Fitting an antibody to ribosomal protein L14e

How does an antibody hold a surface where greasy side chains lie among charges of both signs? That was the problem posed by this largely helical site on 50S ribosomal protein L14e from a Candidatus Aenigmatarchaeota archaeon. Covering nonpolar groups generally pays, but taking water away from their charged neighbours has a cost.

The target sequence was: MEVGRICRKIAGREAGKYCVVLKKIDENFVLVTGPKQVTGVKRRKCNITHLQPTEHKIEIKEEASDEEVAKALNEQGILTKLNLKMAPAHSFKNASTKGAS

The starting antibody Fv was: VH: EVQLQESGPSLVKPSQTLSLTCSVTGDSDTKRPRSWIRKFPGNKLEYMGYISDKDNTYYHPSLKSRISITRDTSKNQYYLQLNSVTTEDTATYYCARDPPGYWGQGTSVTVSS VL: DIVLTQSPATLSVTPGDSVSLSCRASQSIYLFFHWYQQKSHESPRLLIKYAKTLQSGIPSRFSGSGSGTDFTLSINSVETEDFGMYFCQQSADLIHTFGGGTKLEIK

Every structure and every effect on binding came from computational prediction, and none was measured. Numbering ran sequentially along each chain, rather than by an antibody scheme. I have marked antibody residues VH or VL, so unmarked residues belong to the target. Each design was compared with its parent, the best design up to then, and its mutations were kept only if it did better.

At the start, the VL loops lay against Val38, Met86 and the helix running through Asn74, while the VH loops reached Glu75, Thr80 and Lys81.

The first design carried VH p.Asp55Gly / VL p.Ile29Val, and its predicted interaction with the target suffered badly. In the parent, VH Asp55 had no steady contact and VL Ile29 only grazed Met86, yet the variant could not be placed reliably. Those contacts did not explain so large a loss.

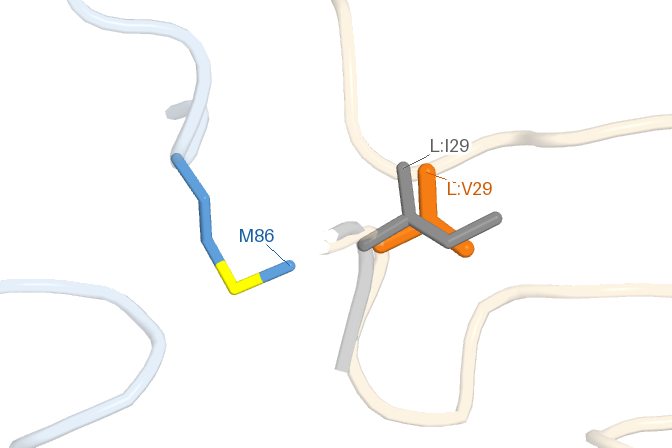
VL p.Ile29Val beside Met86 in the parent's pose, with the old side chain gray, the new one orange and target residues blue. In every panel, a dashed line is a polar contact in that particular model; some don't hold up in repeat predictions, and the text doesn't count them.

With VH p.Lys31Leu / VH p.Tyr59His, computed affinity declined steeply, and no dependable binding arrangement emerged. VH Lys31, in CDR-H1, had only brushed Gln76, Gly77 and Lys81, and VH Tyr59 had no lasting contact. An indirect effect on loop shape was possible, but neither mutation could be singled out.

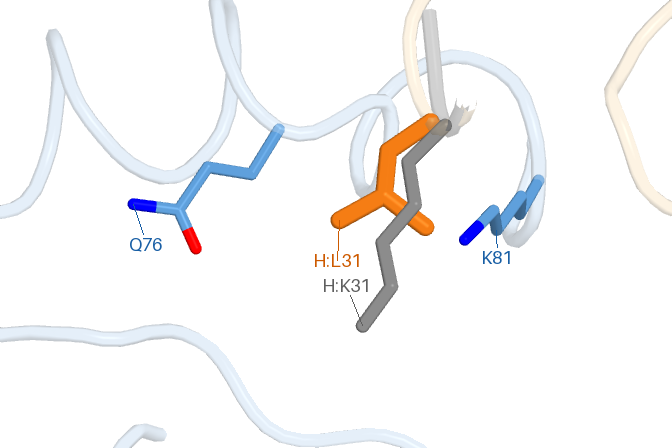
VH p.Lys31Leu near Gln76 and Lys81, overlaid on the parent's pose.

The antibody was next altered by VH p.Lys54Asp, and its modelled grip tightened. The lysine, in CDR-H2, had found no steady partner, whereas the aspartate rested against Lys81 in a shifted pose. Swapping positive for negative beside a target lysine plausibly turned repulsion into attraction. This design became the parent.

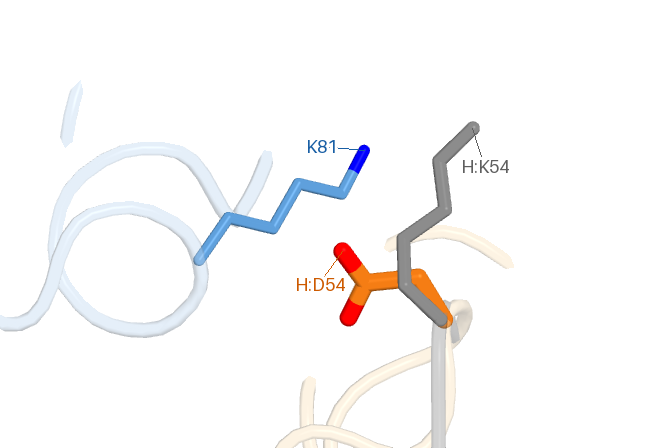
VH p.Lys54Asp beside Lys81, with the old antibody overlaid on the new pose.

VH p.Asn56Ser yielded a binder predicted to be about equivalent to the parent. The asparagine had skimmed Lys81, and the serine skimmed both Thr80 and Lys81 as the pose moved. Either small polar side chain seemed acceptable at this fringe, and the asparagine stayed.

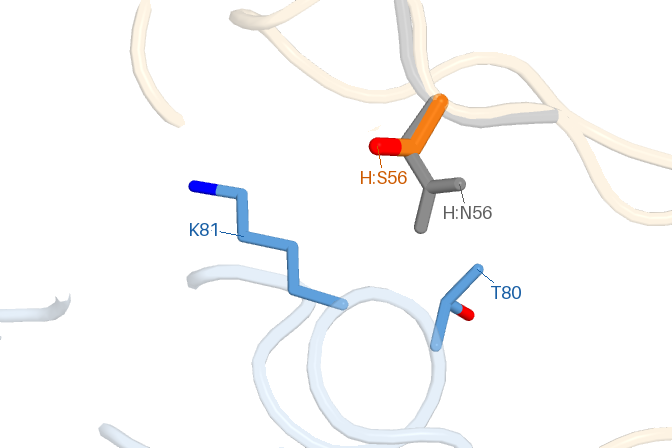
VH p.Asn56Ser near Thr80 and Lys81, shown in the new pose.

The predicted consequence of VL p.Tyr50Gln was greatly weakened binding. This CDR-L2 tyrosine had lain against Lys71 and Glu75 and hydrogen-bonded to the latter; with glutamine, the placement became uncertain. Glutamine can also form hydrogen bonds, so the likelier loss was the ring, a flat surface for those long side chains to rest on.

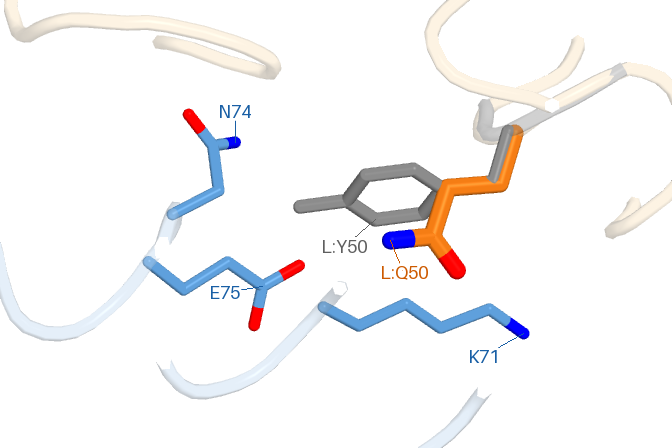
VL p.Tyr50Gln with Lys71, Asn74 and Glu75, in the parent's pose.

Given VH p.Lys31Thr / VL p.Leu31Lys, the antibody was expected to bind far worse. VL Leu31 had leaned on Glu67, where a lysine might have seemed welcome, but no convincing complex formed. VH Lys31 had touched Gln76 and Gly77 only lightly. Both designs replacing it fared badly, though each time a second mutation clouded the cause.

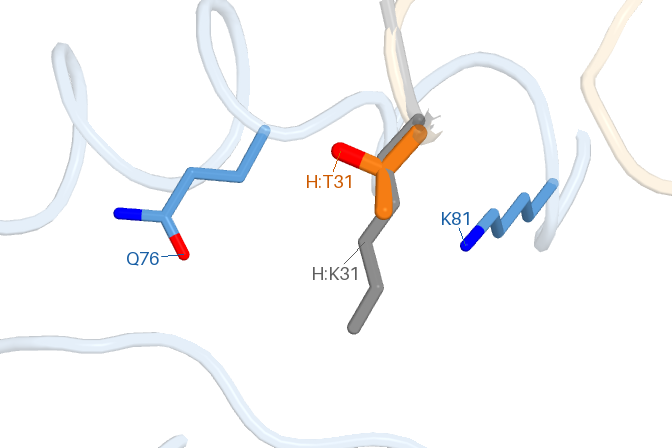
VH p.Lys31Thr near Gln76 and Lys81.

In the VL p.Phe32His design, the modelled interaction suffered severely. The phenylalanine, in CDR-L1, had nestled among Val38, Ala70, Asn74, Leu79 and Met86, a mostly nonpolar patch. Histidine left the antibody without a trustworthy pose, presumably because its smaller, polar ring was costlier to bury there.

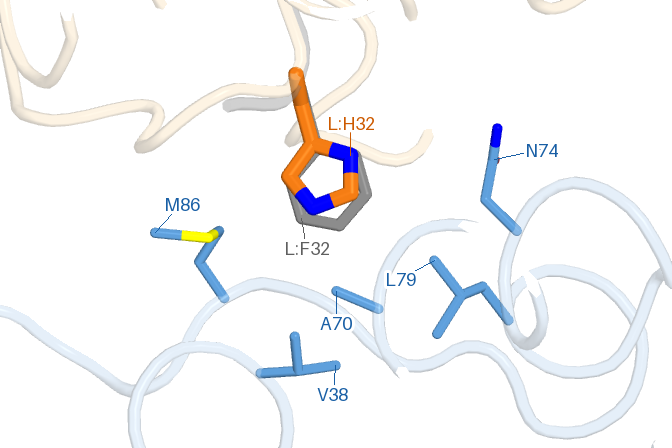
VL p.Phe32His among Val38, Ala70, Asn74, Leu79 and Met86, in the parent's pose.

For VH p.Ser52Asp / VL p.Leu94Ser, computed affinity improved greatly over the parent. VH Ser52 had lacked a steady contact, but the aspartate met Lys81, making a run of acids with VH Asp53 and VH Asp54. In CDR-L3, VL Leu94 had pressed on Asn83, while the serine just reached Thr80. The pose shifted, bringing VH Tyr58 onto Thr80 and costing VL Tyr50 its hydrogen bond to Glu75. Added charge, reduced bulk or both could have been responsible, and both mutations were carried forward.

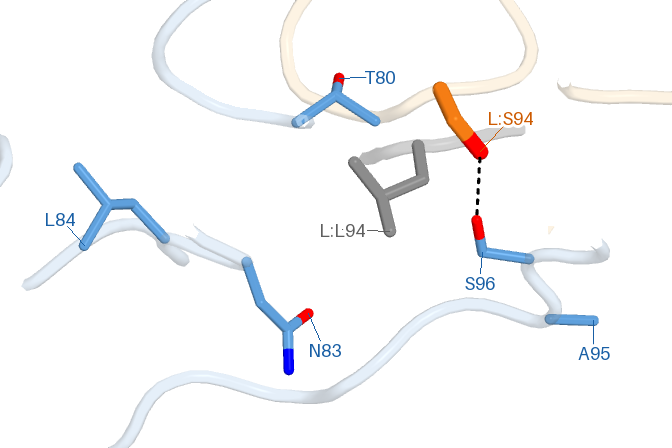
VL p.Leu94Ser with Thr80, Asn83 and Leu84.

Then came VH p.Tyr58Gly / VL p.Ser94Ala, and the predicted grip loosened. Glycine gave up the tyrosine's packing against Thr80, and VH Tyr50 lost its hydrogen bond to that threonine. The alanine did settle against Thr80, and VH Asp52 gained a salt bridge to Lys81, but these apparently fell short of compensating.

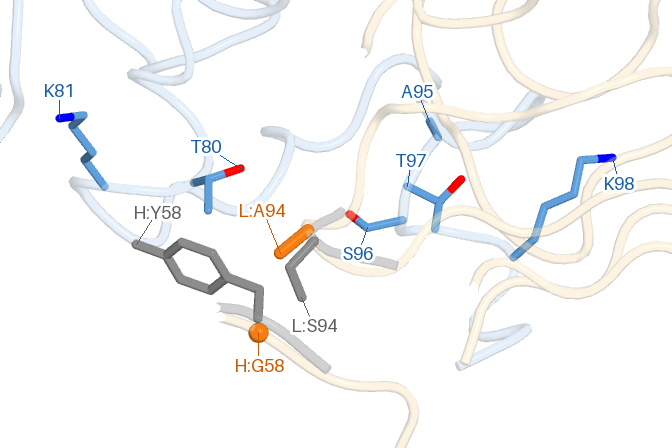
VH p.Tyr58Gly / VL p.Ser94Ala around Thr80 and Lys81.

VL p.Phe32Ile / VL p.Ser94Asn yielded a much looser binder in the prediction. Isoleucine kept Ala70 and Asn74 but lost Val38, Leu79 and Met86, and in the shifted pose VL Tyr30 slid from Val38 and Met86 onto Ala70. Although the asparagine met Thr80 and hydrogen-bonded to Asn83, poorer coverage of the nonpolar patch probably mattered more.

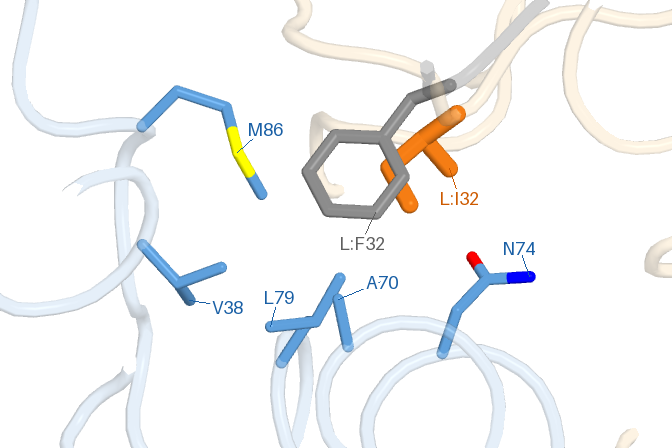
VL p.Phe32Ile with Val38, Ala70, Asn74, Leu79 and Met86.

The computed consequence of VL p.Ser91Asp was weaker binding. The serine had held Asn74 by hydrogen bonding that included a backbone link. Aspartate still bonded to Asn74, but the backbone link vanished. As the pose moved, VL Thr53 lost its hydrogen bond to Lys71, although VL Tyr50 regained its bond to Glu75. A small, neutral hydroxyl seemed the better fit.

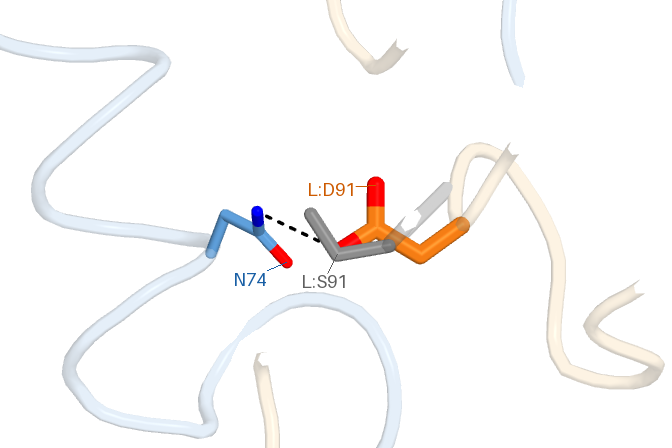
VL p.Ser91Asp beside Asn74.

With VH p.Asp53Phe / VL p.Tyr30Phe, the antibody was expected to bind worse. Removing the hydroxyl at VL position 30 left the ring on Gln37, Val38 and Met86. At VH position 53, a salt bridge to Lys81 gave way to simple packing. That looked the likelier cost, even though VH Asp52 took up a bridge, but the mutations were not tested apart.

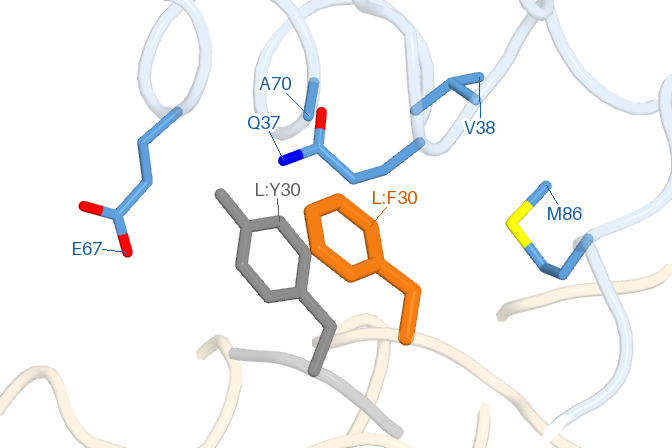
VL p.Tyr30Phe with Gln37, Val38 and Met86.

In the VL p.Tyr50Trp / VL p.Thr53Asp design, the predicted interaction benefited. Tryptophan covered Lys71, Asn74 and Glu75 as tyrosine had, though without the hydrogen bond to Asn74. The aspartate replaced threonine's hydrogen bond to Lys71 with a salt bridge. The broader ring and the charge pairing might each have helped, and they passed together into the new parent.

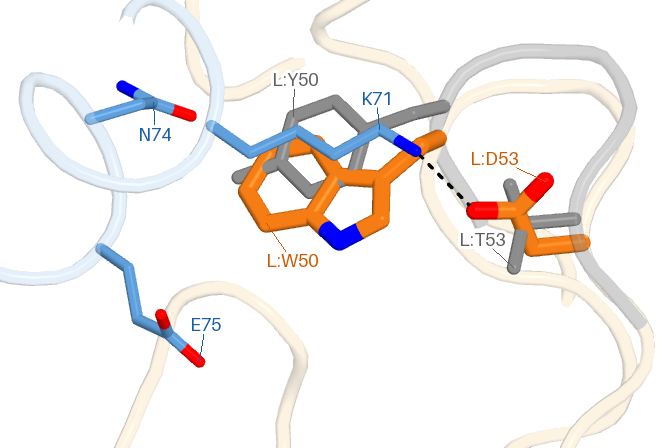
VL p.Tyr50Trp / VL p.Thr53Asp facing Lys71, Asn74 and Glu75.

For VL p.Phe32Ser / VL p.Trp50Asp, modelled affinity fell far below the parent's, and the antibody could no longer be positioned with confidence. One ring had filled the nonpolar patch and the other had spanned Lys71 to Glu75. Small polar replacements presumably offered too little surface for either job.

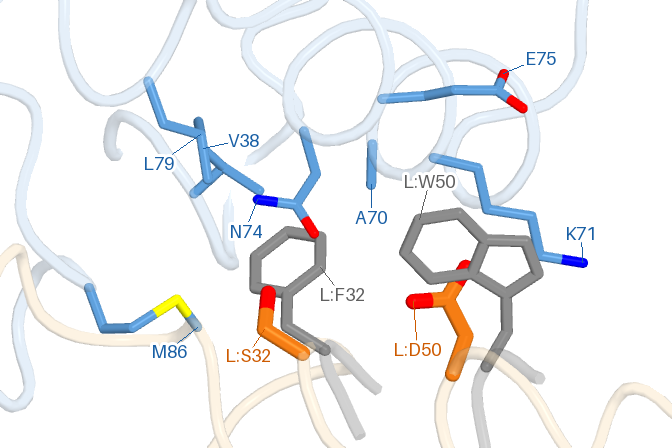
VL p.Phe32Ser / VL p.Trp50Asp with Val38, Lys71, Asn74, Glu75 and Leu79, in the parent's pose.

The parent was next altered by VH p.Asp52Gln / VL p.Phe32Ile, and its computed grip slackened sharply. Glutamine stayed against Lys81 and added a hydrogen bond to the Gly77 backbone, but carried no charge. Isoleucine again missed Val38, Leu79 and Met86, and VL Tyr30 again left Val38. The recurrence suggested that being hydrophobic was not enough without the ring's reach, though isoleucine was never tried alone.

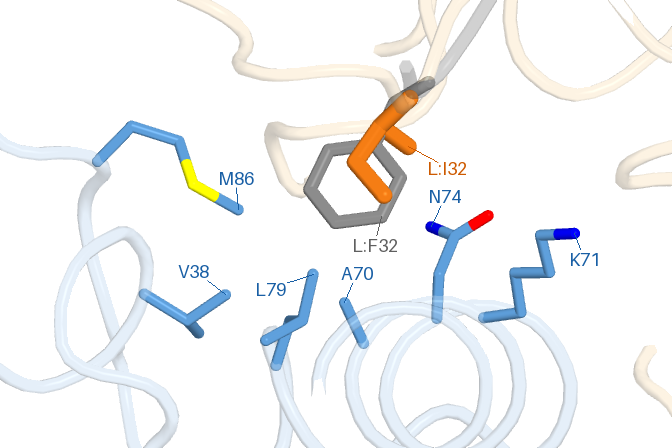
VL p.Phe32Ile among Val38, Ala70, Asn74, Leu79 and Met86.

VH p.Arg32His gave a binder predicted to be roughly on par with the parent. Histidine remained against Glu75 without arginine's salt bridge, and VH Pro33 gained contact with Gly77. That bridge therefore seemed either modest in value or readily offset. The arginine was retained.

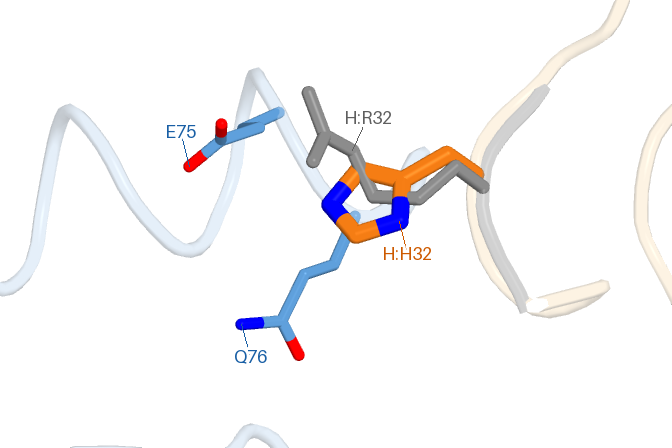
VH p.Arg32His beside Glu75 and Gln76.

The consequence of VH p.Pro100Arg / VL p.Ser94Gly was weaker predicted binding. In CDR-H3, arginine lay against Glu75, which proline had only grazed, while glycine kept little of serine's contact with Thr80. The pose shifted and VL Lys49 bridged to Glu75, but VH Pro99 came off Asn74 and Glu75, and VH Tyr50 lost its packing against Thr80. Both mutations could have made their loops floppier.

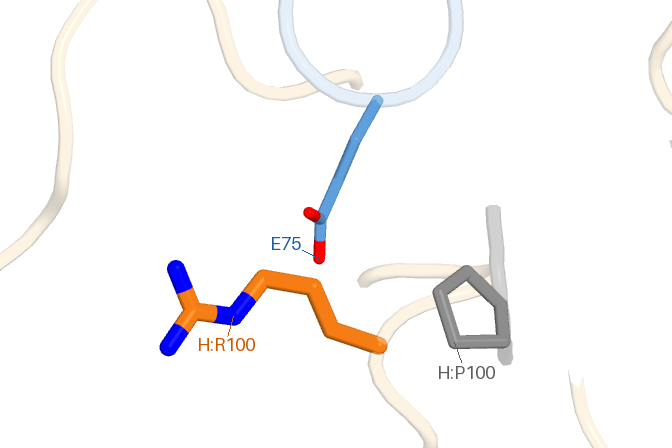
VH p.Pro100Arg beside Glu75.

Given VL p.Trp50Asn, the antibody was expected to bind less well. Asparagine still touched Lys71 and hydrogen-bonded to Glu75, and VL Lys49 gained a salt bridge to that glutamate. Yet the ring's packing against Asn74 and Glu75 was gone. As with glutamine earlier, an amide appeared a poor substitute for an aromatic face.

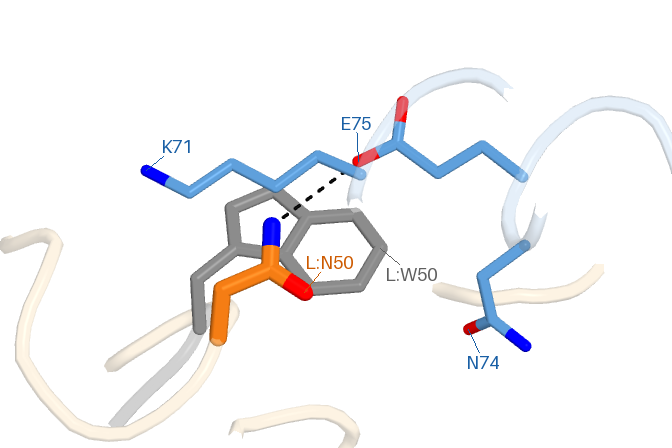
VL p.Trp50Asn with Lys71, Asn74 and Glu75.

The best design overall thus carried VH p.Ser52Asp / VH p.Lys54Asp / VL p.Tyr50Trp / VL p.Thr53Asp / VL p.Leu94Ser. It was predicted to bind far better than the start, with a confidently modelled interface.

Its sequence was: VH: EVQLQESGPSLVKPSQTLSLTCSVTGDSDTKRPRSWIRKFPGNKLEYMGYIDDDDNTYYHPSLKSRISITRDTSKNQYYLQLNSVTTEDTATYYCARDPPGYWGQGTSVTVSS VL: DIVLTQSPATLSVTPGDSVSLSCRASQSIYLFFHWYQQKSHESPRLLIKWAKDLQSGIPSRFSGSGSGTDFTLSINSVETEDFGMYFCQQSADSIHTFGGGTKLEIK

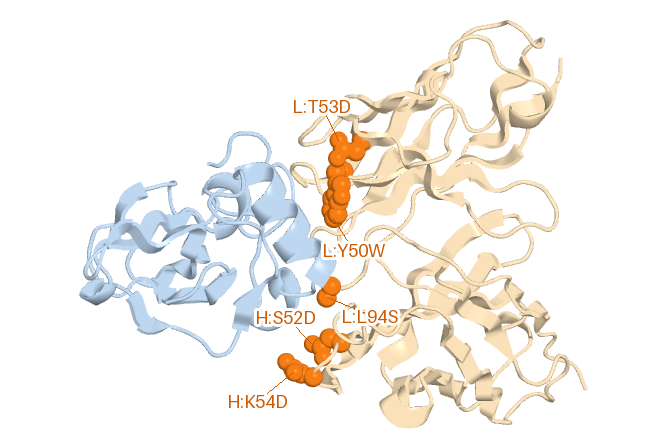
The whole final complex, with the target pale blue, the antibody pale orange and side chains that differ from the start as orange spheres.

So what did this target want? The predictions favored aromatic rings on its helical surface: phenylalanine at VL 32 to reach Val38, Leu79 and Met86, with VL Tyr30 alongside, and tryptophan or tyrosine at VL 50 across Lys71, Asn74 and Glu75. They favored acids facing the lysines, with aspartates at VH 52, 53 and 54 around Lys81 and at VL 53 opposite Lys71. Small, neutral VL Ser91 suited Asn74, while VH Tyr50, VH Tyr58 and VL Ser94 gathered around Thr80. There was some latitude at VH 32 and VH 56.

They disfavored polar or branched replacements for VL Phe32, polar side chains in place of the ring at VL 50, and an acid at VL 91. Designs that gained a hydrogen bond or salt bridge while surrendering aromatic packing repeatedly fared worse, and even residues with little direct contact could not be assumed safe to change.